Self-Study Questions: A Nanobody Against an AlpA Family Regulator

The starting design is a nanobody of 118 residues, which meets its target mainly through its three variable loops, CDR1, CDR2 and CDR3. The target is an AlpA family transcriptional regulator from Bradyrhizobium, and the sequence shown may be only one domain of it. All structures and binding effects here are computed, not measured, and may be mistaken. Residues are numbered sequentially along each chain as shown.

Target sequence: MSEVLYLKSAQVRARYGGASDMWIVRRMRDDGFPEPVYFGAQRFWRERDLVTWEKQQIKSPKERPARDMRRVRAAKKVVRA
Starting nanobody sequence: EVQLVESGGGLVQAGGSLRLSCAASGSDSILIISRWYRQAPGKQRELVASIRGNGRTHYVDSVKGRFTISRDNAENTLYLQMNSLKPEDTAVYYCWDFRYGGRLERYWGQGTQVTVSS

Structure prediction before any mutation:
């Protein structure tokens, strides 16, 4: 009998070695990281969705193209952690 | 104050095209997982299309092949190209995204009216 485990942002960050909130945002934006579920104003991630995402990353690792530093600088103040 | 601002709506004849834009206002705005929704009079708001930063898209069946969602990550602007418009596409169109301004929140635009006449 499986249980549904919900993780808060801090638990998700700890799961990935103390990653920042912006690390999560970038993974959602760029790498198919699961969207949170909201109960009221509180956001959670379902653990099984994280496990699914982790399996996809391990199975199909992709090299990231180097970002153009001119584009990164143009957007730097909208990407903060 | 941070807002998503839609533009490009209007009146168009059936078979016509419109291009909607949604700009994230504010100096710290970024698009994350961007969506267009629409709401026709007397109906619930429904998803139309979504796009992630990596370009992966999803469309509701009723607009597949006619609508194209796109985004410009450098300009934090979301687009919806609407072709072969039908009267049933008449609705207020809303952009939506997550936004990080100290915490991850969900944000709606104010909406832009699209009216398709026969």
């Amino acid at each position: 009998m499986s249980e549904v485990l919900y993780l808060k942002s801090a638990q998700v960050r700890a799961r990935y070695g103390g990653a920042s909130d912006m690390w999560i945002v970038r993974r959602m934006r760029d790498d198919g990281f699961p969207e949170p579920v909201y109960f009221g104003a509180q956001r959670f991630w379902r653990e099984r969705d994280l496990v699914t995402w982790e399996k996809q990353q391990i199975k199909s690792p992709k090299e990231r193209p180097a970002r153009d530093m001119r584009r990164v600088r143009a957007a730097k103040k909208v990407v903060r952690a | 104050e941070v807002q998503l601002v839609e533009s490009g709506g209007g009146l168009v004849q059936a078979g016509g095209s419109l291009r909607l834009s949604c700009a994230a206002s504010g100096s710290d705005s970024i698009l994350i997982i961007s969506r267009w929704y629409r709401q026709a009079p007397g109906k619930q708001r429904e998803l139309v299309a979504s796009i992630r930063g990596n370009g992966r898209t999803h469309y509701v069946d009723s607009v597949k092949g006619r609508f194209t969602i796109s985004r410009d990550n450098a300009e934090n602007t979301l687009y919806l190209q609407m072709n072969s418009l039908k009267p049933e596409d008449t609705a207020v169109y809303y952009c939506w995204d997550f936004r990080y301004g100290g915490r991850l929140e969900r944000y709606w635009g104010q909406g832009t009216q699209v009216t398709v006449s026969s």

In the starting model, the binder covers a target helix that includes Val25, Met28 and Arg29, along with the loop after it and the nearby residues Tyr38, Arg43 and Trp45. From CDR1, the binder's Ile32 and Ile33 rest on this surface, and its Arg35 forms a salt bridge with the target's Glu35. From CDR2, Arg52 hydrogen-bonds to the target's backbone at Met28 and Phe33, while Gly53 and Asn54 pair with the backbone of Arg29. From CDR3, Phe98, Tyr100 and Leu104 supply most of the greasy and aromatic contact. Each round below tries one mutation on the running best, which at first is this starting design.

Q: The first round makes the CDR3 mutation Arg103Lys, keeping the positive charge. How does it compare with the starting design?
A: Computed binding stays about level, so the running best keeps Arg103. The arginine sits close to the target's Arg43, a like charge. The lysine makes no lasting contact with the target. Losing that contact brings no predicted benefit, which suggests that this position matters little.

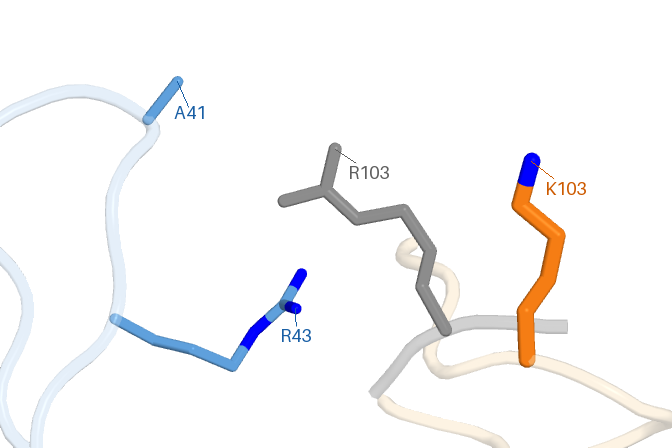
Close-up of Arg103Lys, with the old side chain in gray, the new one in orange and the target's Ala41 and Arg43 in blue. Throughout, dashed lines are the polar contacts of just the one model drawn; the text counts only contacts that most of the models share.

Q: In CDR1, the mutation Arg35His puts a smaller ring in place of a long, charged side chain. What happens?
A: Predicted affinity falls, and Arg35 stays. In the running best, the binder's Arg35 forms a salt bridge with the target's Glu35. With histidine, the model no longer settles on a reliable placement, so no new contacts can be read. A likely reason is charge: histidine is mostly neutral at ordinary pH and is a weaker partner for an acid.

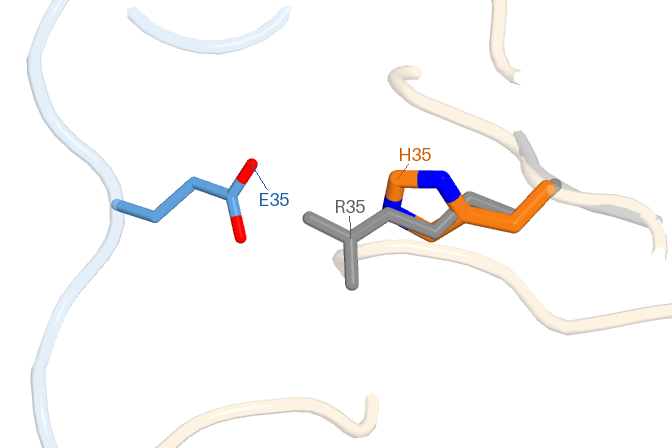
Close-up of Arg35His, with the variant laid onto the earlier design's pose, beside the target's Glu35.

Q: The next mutation, Asn54Gly, strips a CDR2 residue of its side chain. Does the interface suffer or gain?
A: Computed binding goes up by a large margin, and Gly54 joins the running best. The asparagine bonds to the target's backbone at Asp30 and touches that residue as well; the glycine gives up both but keeps its backbone pairing with Arg29. Elsewhere, the binder's Ile30 gains contact with Met22, while Ile33 loses Met28, Gly53 loses its bond to Arg29 and Phe98 loses Glu35. On balance contacts are lost, so they don't explain the gain. Glycine's small size may let the loop sit more easily, but that is only a guess.

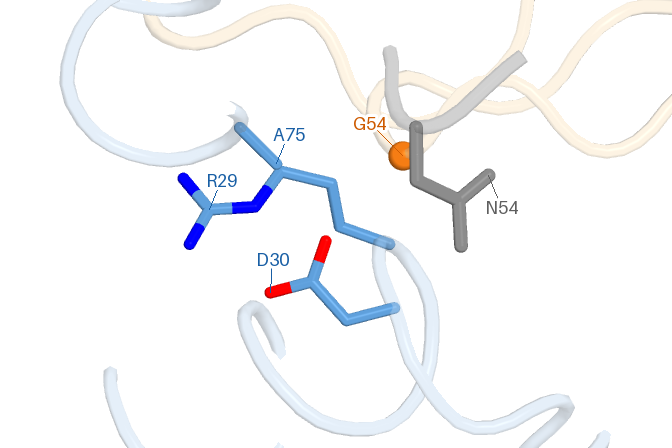
Close-up of Asn54Gly, with the old binder laid onto the new pose, beside the target's Arg29, Asp30 and Ala75.

Q: With Gly54 in place, the CDR1 mutation Ile33Ser swaps a greasy side chain for a small polar one. What is the result?
A: Predicted affinity falls steeply, and Ile33 is kept. The isoleucine lies against the target's Glu35, and with serine the model finds no dependable placement. Serine is smaller and more polar, so it probably offers too little greasy surface here.

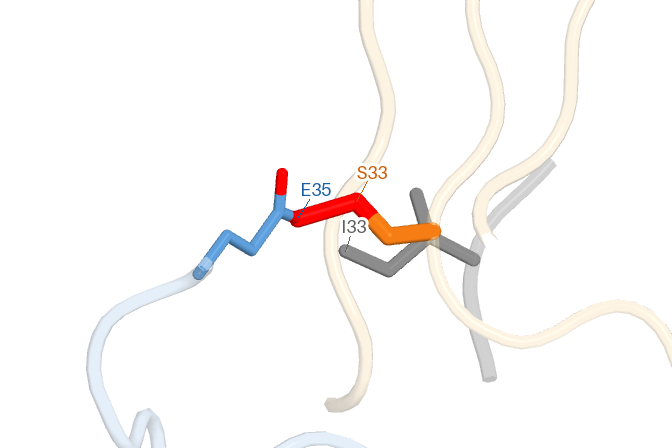
Close-up of Ile33Ser beside the target's Glu35.

Q: Trp96Arg, in CDR3, trades a large aromatic residue for a positive charge. How does it fare?
A: Computed binding goes down sharply, so Trp96 remains. The tryptophan only grazes the target's Glu35, and the arginine variant has no trustworthy pose. An arginine near an acid might sound attractive, yet the prediction goes the other way. So slight a contact doesn't account for so large a loss.

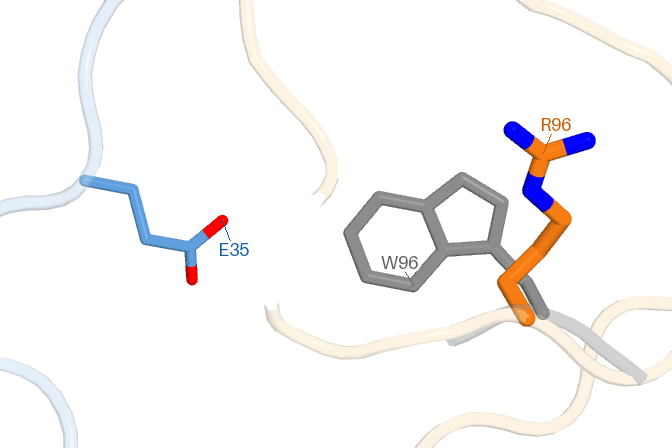
Close-up of Trp96Arg, with the variant laid onto the earlier design's pose, beside the target's Glu35.

Q: What does the CDR1 mutation Ile32Gln, from greasy to polar, do to the running best?
A: It costs a great deal of predicted affinity, and Ile32 stays. The isoleucine nestles against the target's Val25, Met28 and Arg29. With glutamine, the modelled placement is no longer reliable. The likely problem is polarity, since a polar amide is a poor match for a patch built largely from Val25 and Met28.

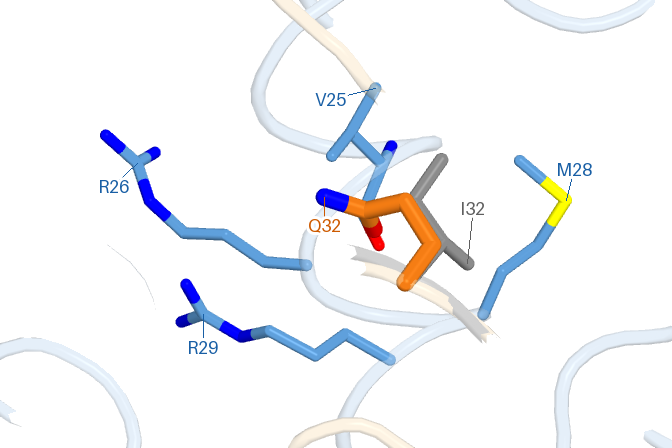
Close-up of Ile32Gln, with the variant laid onto the earlier design's pose, beside the target's Val25, Arg26, Met28 and Arg29.

Q: Phe98Val keeps a CDR3 residue greasy but makes it smaller and removes its ring. Is that enough?
A: No: computed binding drops heavily, and Phe98 is retained. The phenylalanine presses on the target's Met28 and Pro36, while the valine variant gives no dependable pose. Being greasy is evidently not sufficient in the model, and valine is probably too small to fill the space.

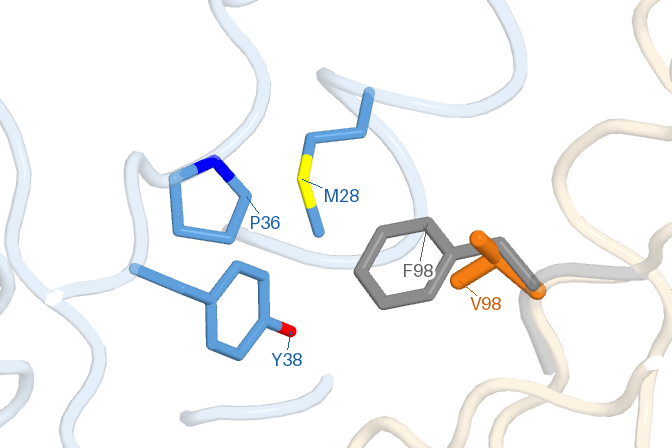
Close-up of Phe98Val, with the variant laid onto the earlier design's pose, beside the target's Met28, Pro36 and Tyr38.

Q: Ile30Leu, in CDR1, exchanges two greasy side chains of equal size. Does the change of shape matter?
A: Hardly; predicted affinity is about unchanged, and the running best keeps Ile30. The isoleucine touches the target's Met22, whereas the leucine leans on Arg29 instead. One modest contact replaces another, which fits the level result.

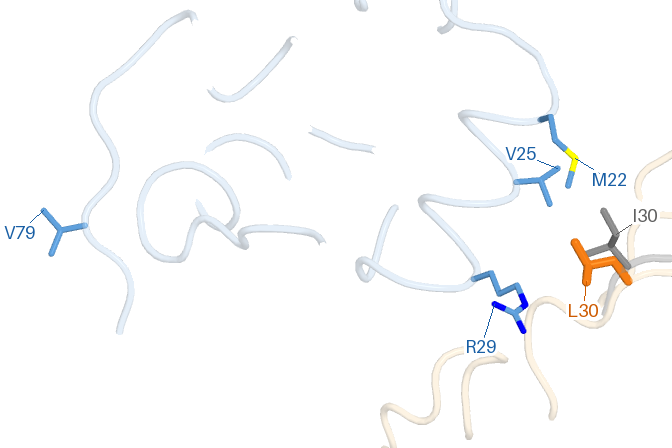
Close-up of Ile30Leu beside the target's Met22, Val25, Arg29 and Val79.

Q: In CDR3, Leu104Tyr replaces a greasy side chain with a larger aromatic one. Where does that leave the design?
A: Predicted affinity rises, and Tyr104 is carried forward alongside Gly54. The leucine contacts the target's Met28, Arg43 and Trp45. The tyrosine keeps all three and adds Val25, although the binder's Ile32 loses its contact with Arg29. The larger aromatic ring probably helps by covering more of this mostly greasy surface.

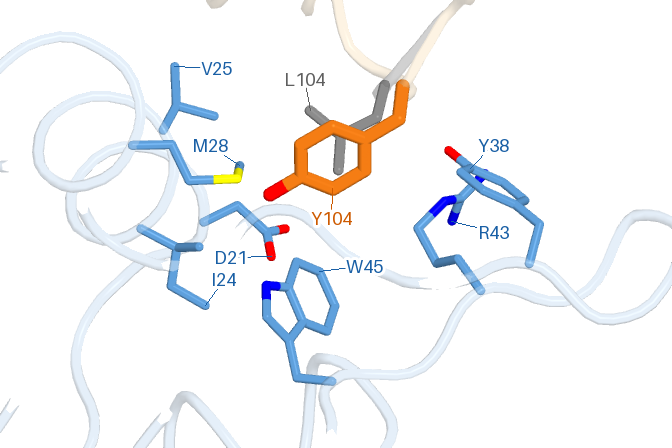
Close-up of Leu104Tyr beside the target's Asp21, Ile24, Val25, Met28, Tyr38, Arg43 and Trp45.

Q: Right beside it, the mutation Glu105Ser removes a negative charge. Does the binding respond?
A: Computed binding holds about steady, and Glu105 stays. Neither the glutamate nor the serine makes a lasting contact with the target, so a flat result is unsurprising.

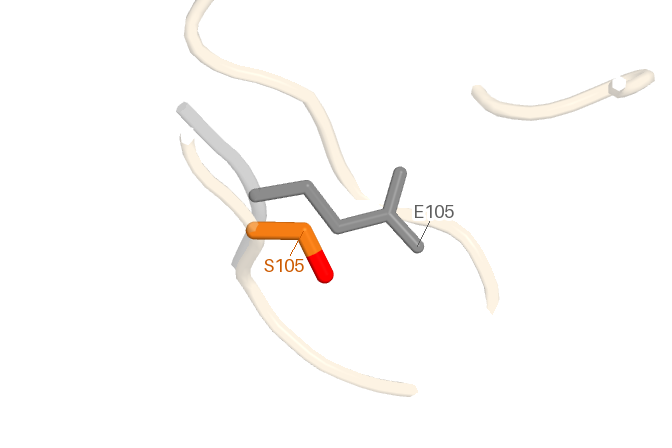
Close-up of Glu105Ser, where no target residue is close enough to be drawn.

Q: Arg52Met, in CDR2, keeps a long side chain but loses its charge and hydrogen-bonding ability. What follows?
A: Predicted affinity goes down, and Arg52 is kept. The arginine's side chain bonds to the target's backbone at Met28 and Phe33 and also rests on Gly32. The methionine keeps only the contact with Gly32. The lost hydrogen bonds are the likely cause.

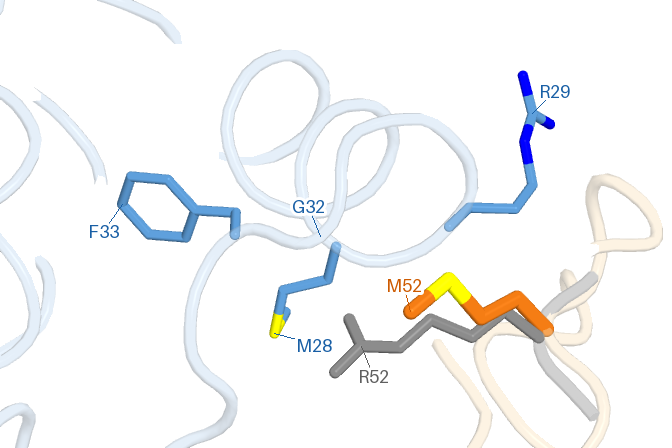
Close-up of Arg52Met beside the target's Met28, Arg29, Gly32 and Phe33.

Q: Tyr100Arg puts a positive charge in place of an aromatic ring in CDR3, in a region where the target has an acid, Asp21. Is it an improvement?
A: Far from it: computed binding falls a long way, and Tyr100 remains. In the running best, the tyrosine lies against the target's Met22 and Val25. The arginine variant has no reliable placement. Arginine probably can't replace the ring's contact with these two greasy residues, and any pull from Asp21 doesn't rescue it.

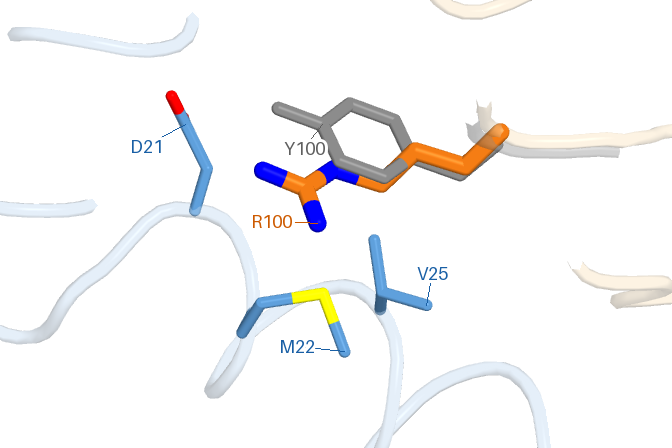
Close-up of Tyr100Arg, with the variant laid onto the earlier design's pose, beside the target's Asp21, Met22 and Val25.

Q: What happens when the CDR1 mutation Leu31Lys introduces a positive charge?
A: Predicted affinity falls severely, and Leu31 stays. The leucine makes only a glancing contact with the target's Arg29, and with lysine the model loses its dependable pose. A second positive charge near Arg29 may be unwelcome, though so light a contact leaves the size of the drop unexplained.

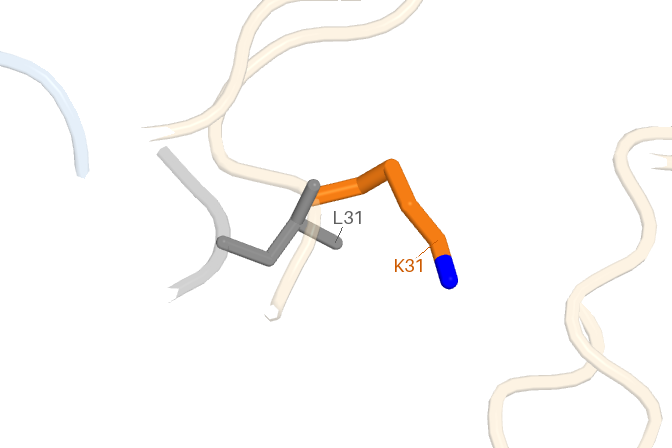
Close-up of Leu31Lys, where no target residue is close enough to be drawn.

Q: Arg35Gly returns to a CDR1 position seen before and removes the side chain altogether. How does the running best take it?
A: Badly, with a large drop in computed binding, so Arg35 is kept. The salt bridge to the target's Glu35 can't form without a side chain, and no trustworthy pose emerges. As with histidine, losing a firm positive charge is the probable reason.

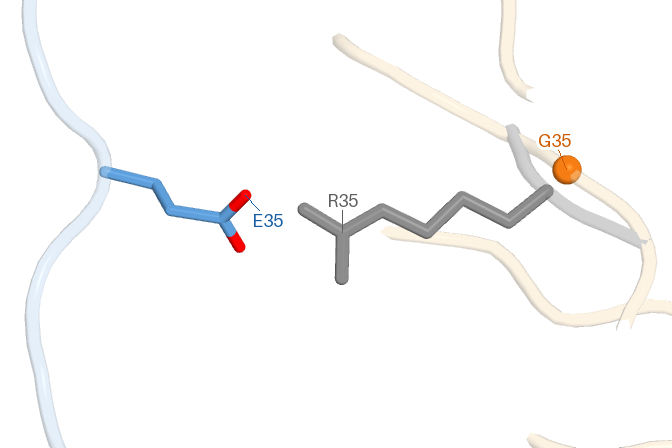
Close-up of Arg35Gly, with the variant laid onto the earlier design's pose, beside the target's Glu35.

Q: At the same position, Arg35Lys changes the side chain but keeps its positive charge. What does the model say?
A: Computed binding goes up, and Lys35 joins Gly54 and Tyr104 in the running best. Both arginine and lysine form the salt bridge with the target's Glu35. The kept charge explains why lysine is tolerated, but the contacts don't show why it does better.

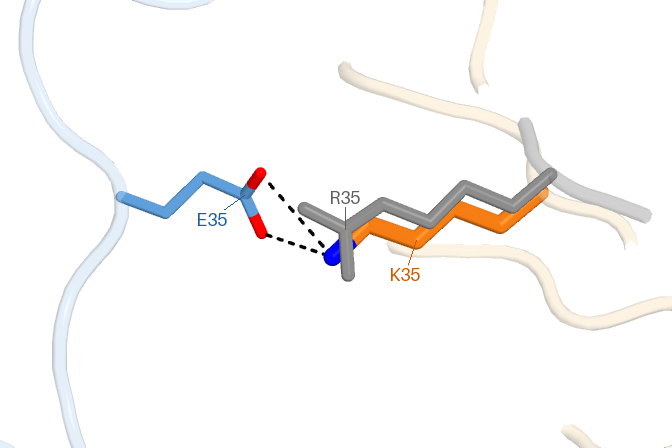
Close-up of Arg35Lys beside the target's Glu35.

Q: Leu31Phe gives CDR1 a larger, aromatic residue while staying greasy. Does the extra bulk pay off?
A: It doesn't; predicted affinity falls, and Leu31 stays. Phenylalanine brushes the target's Arg29 as lightly as leucine does. Elsewhere, the binder's Ile32 gains contact with Arg29 and Tyr100 gains contact with Asp21. Since contacts are added rather than lost, they don't explain the decline.

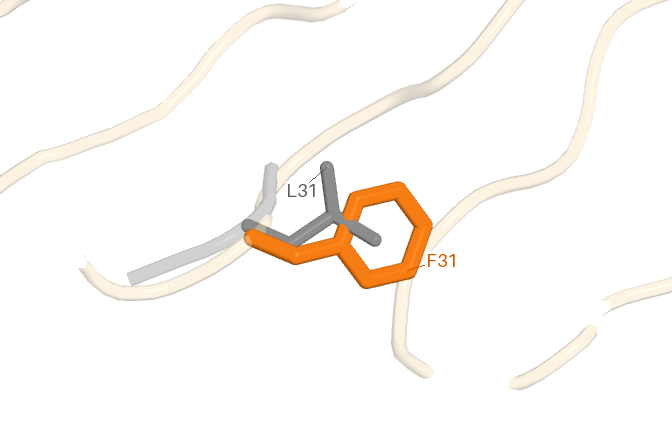
Close-up of Leu31Phe, with the old binder laid onto the new pose, where no target residue is close enough to be drawn.

Q: Phe98Trp keeps a CDR3 residue aromatic but makes it larger. Does the site accept it?
A: Computed binding goes down drastically, and Phe98 remains. The phenylalanine's contacts with the target's Met28 and Pro36 are not reliably replaced, as the variant has no dependable pose. Valine is smaller and tryptophan larger, and both fail in the model, so the site probably suits a side chain of phenylalanine's size.

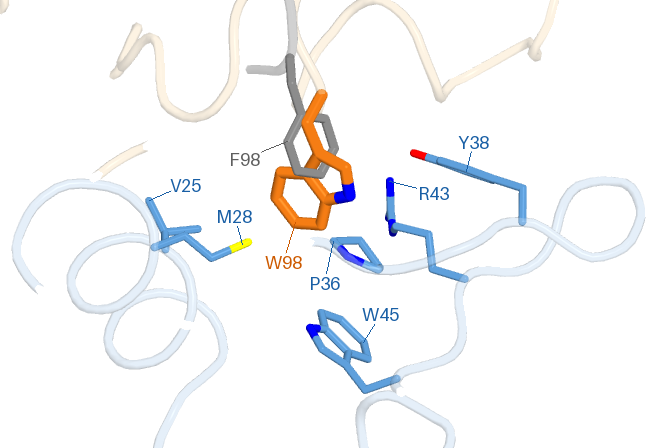
Close-up of Phe98Trp beside the target's Val25, Met28, Pro36, Tyr38, Arg43 and Trp45.

The overall best design is therefore the starting nanobody with Asn54Gly, Leu104Tyr and Arg35Lys, and its predicted affinity is far above that of the start.

Final nanobody sequence: EVQLVESGGGLVQAGGSLRLSCAASGSDSILIISKWYRQAPGKQRELVASIRGGGRTHYVDSVKGRFTISRDNAENTLYLQMNSLKPEDTAVYYCWDFRYGGRYERYWGQGTQVTVSS

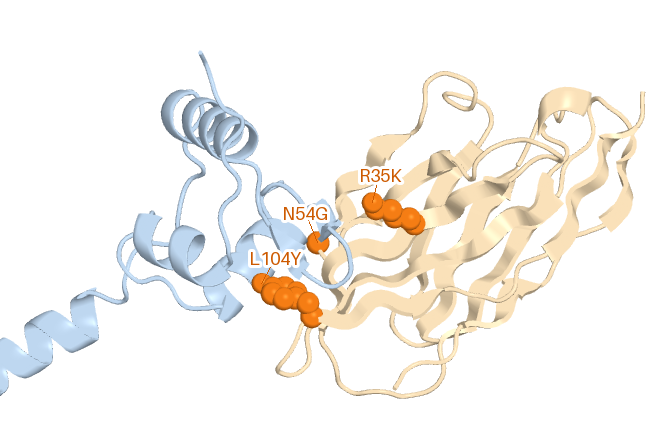
The whole final complex, with the target in pale blue, the binder in pale orange and the side chains that differ from the start as orange spheres.

What does this target want from a binder? The predictions favor a greasy and aromatic surface over the target's Met22, Val25 and Met28, reaching to Pro36 and Trp45. Binder positions 32 and 33 favor isoleucine over the one polar residue tried at each. Position 98 favors phenylalanine over both a smaller and a larger side chain, position 100 favors tyrosine over arginine, and position 104 favors tyrosine over leucine. Around this surface, position 35 needs a firm positive charge to face the target's Glu35, with lysine predicted to be better than arginine, and position 52 favors an arginine that can bond to the target's backbone. Glycine is strongly favored over asparagine at position 54, for reasons the contacts leave open. Leucine at 31 and tryptophan at 96 also look worth keeping, though their light contacts don't say why. Positions 30, 103 and 105 tolerate the single swaps tried. The main things to avoid are polar or charged replacements in the greasy core, a change of size at 98, and the loss of positive charge at 35.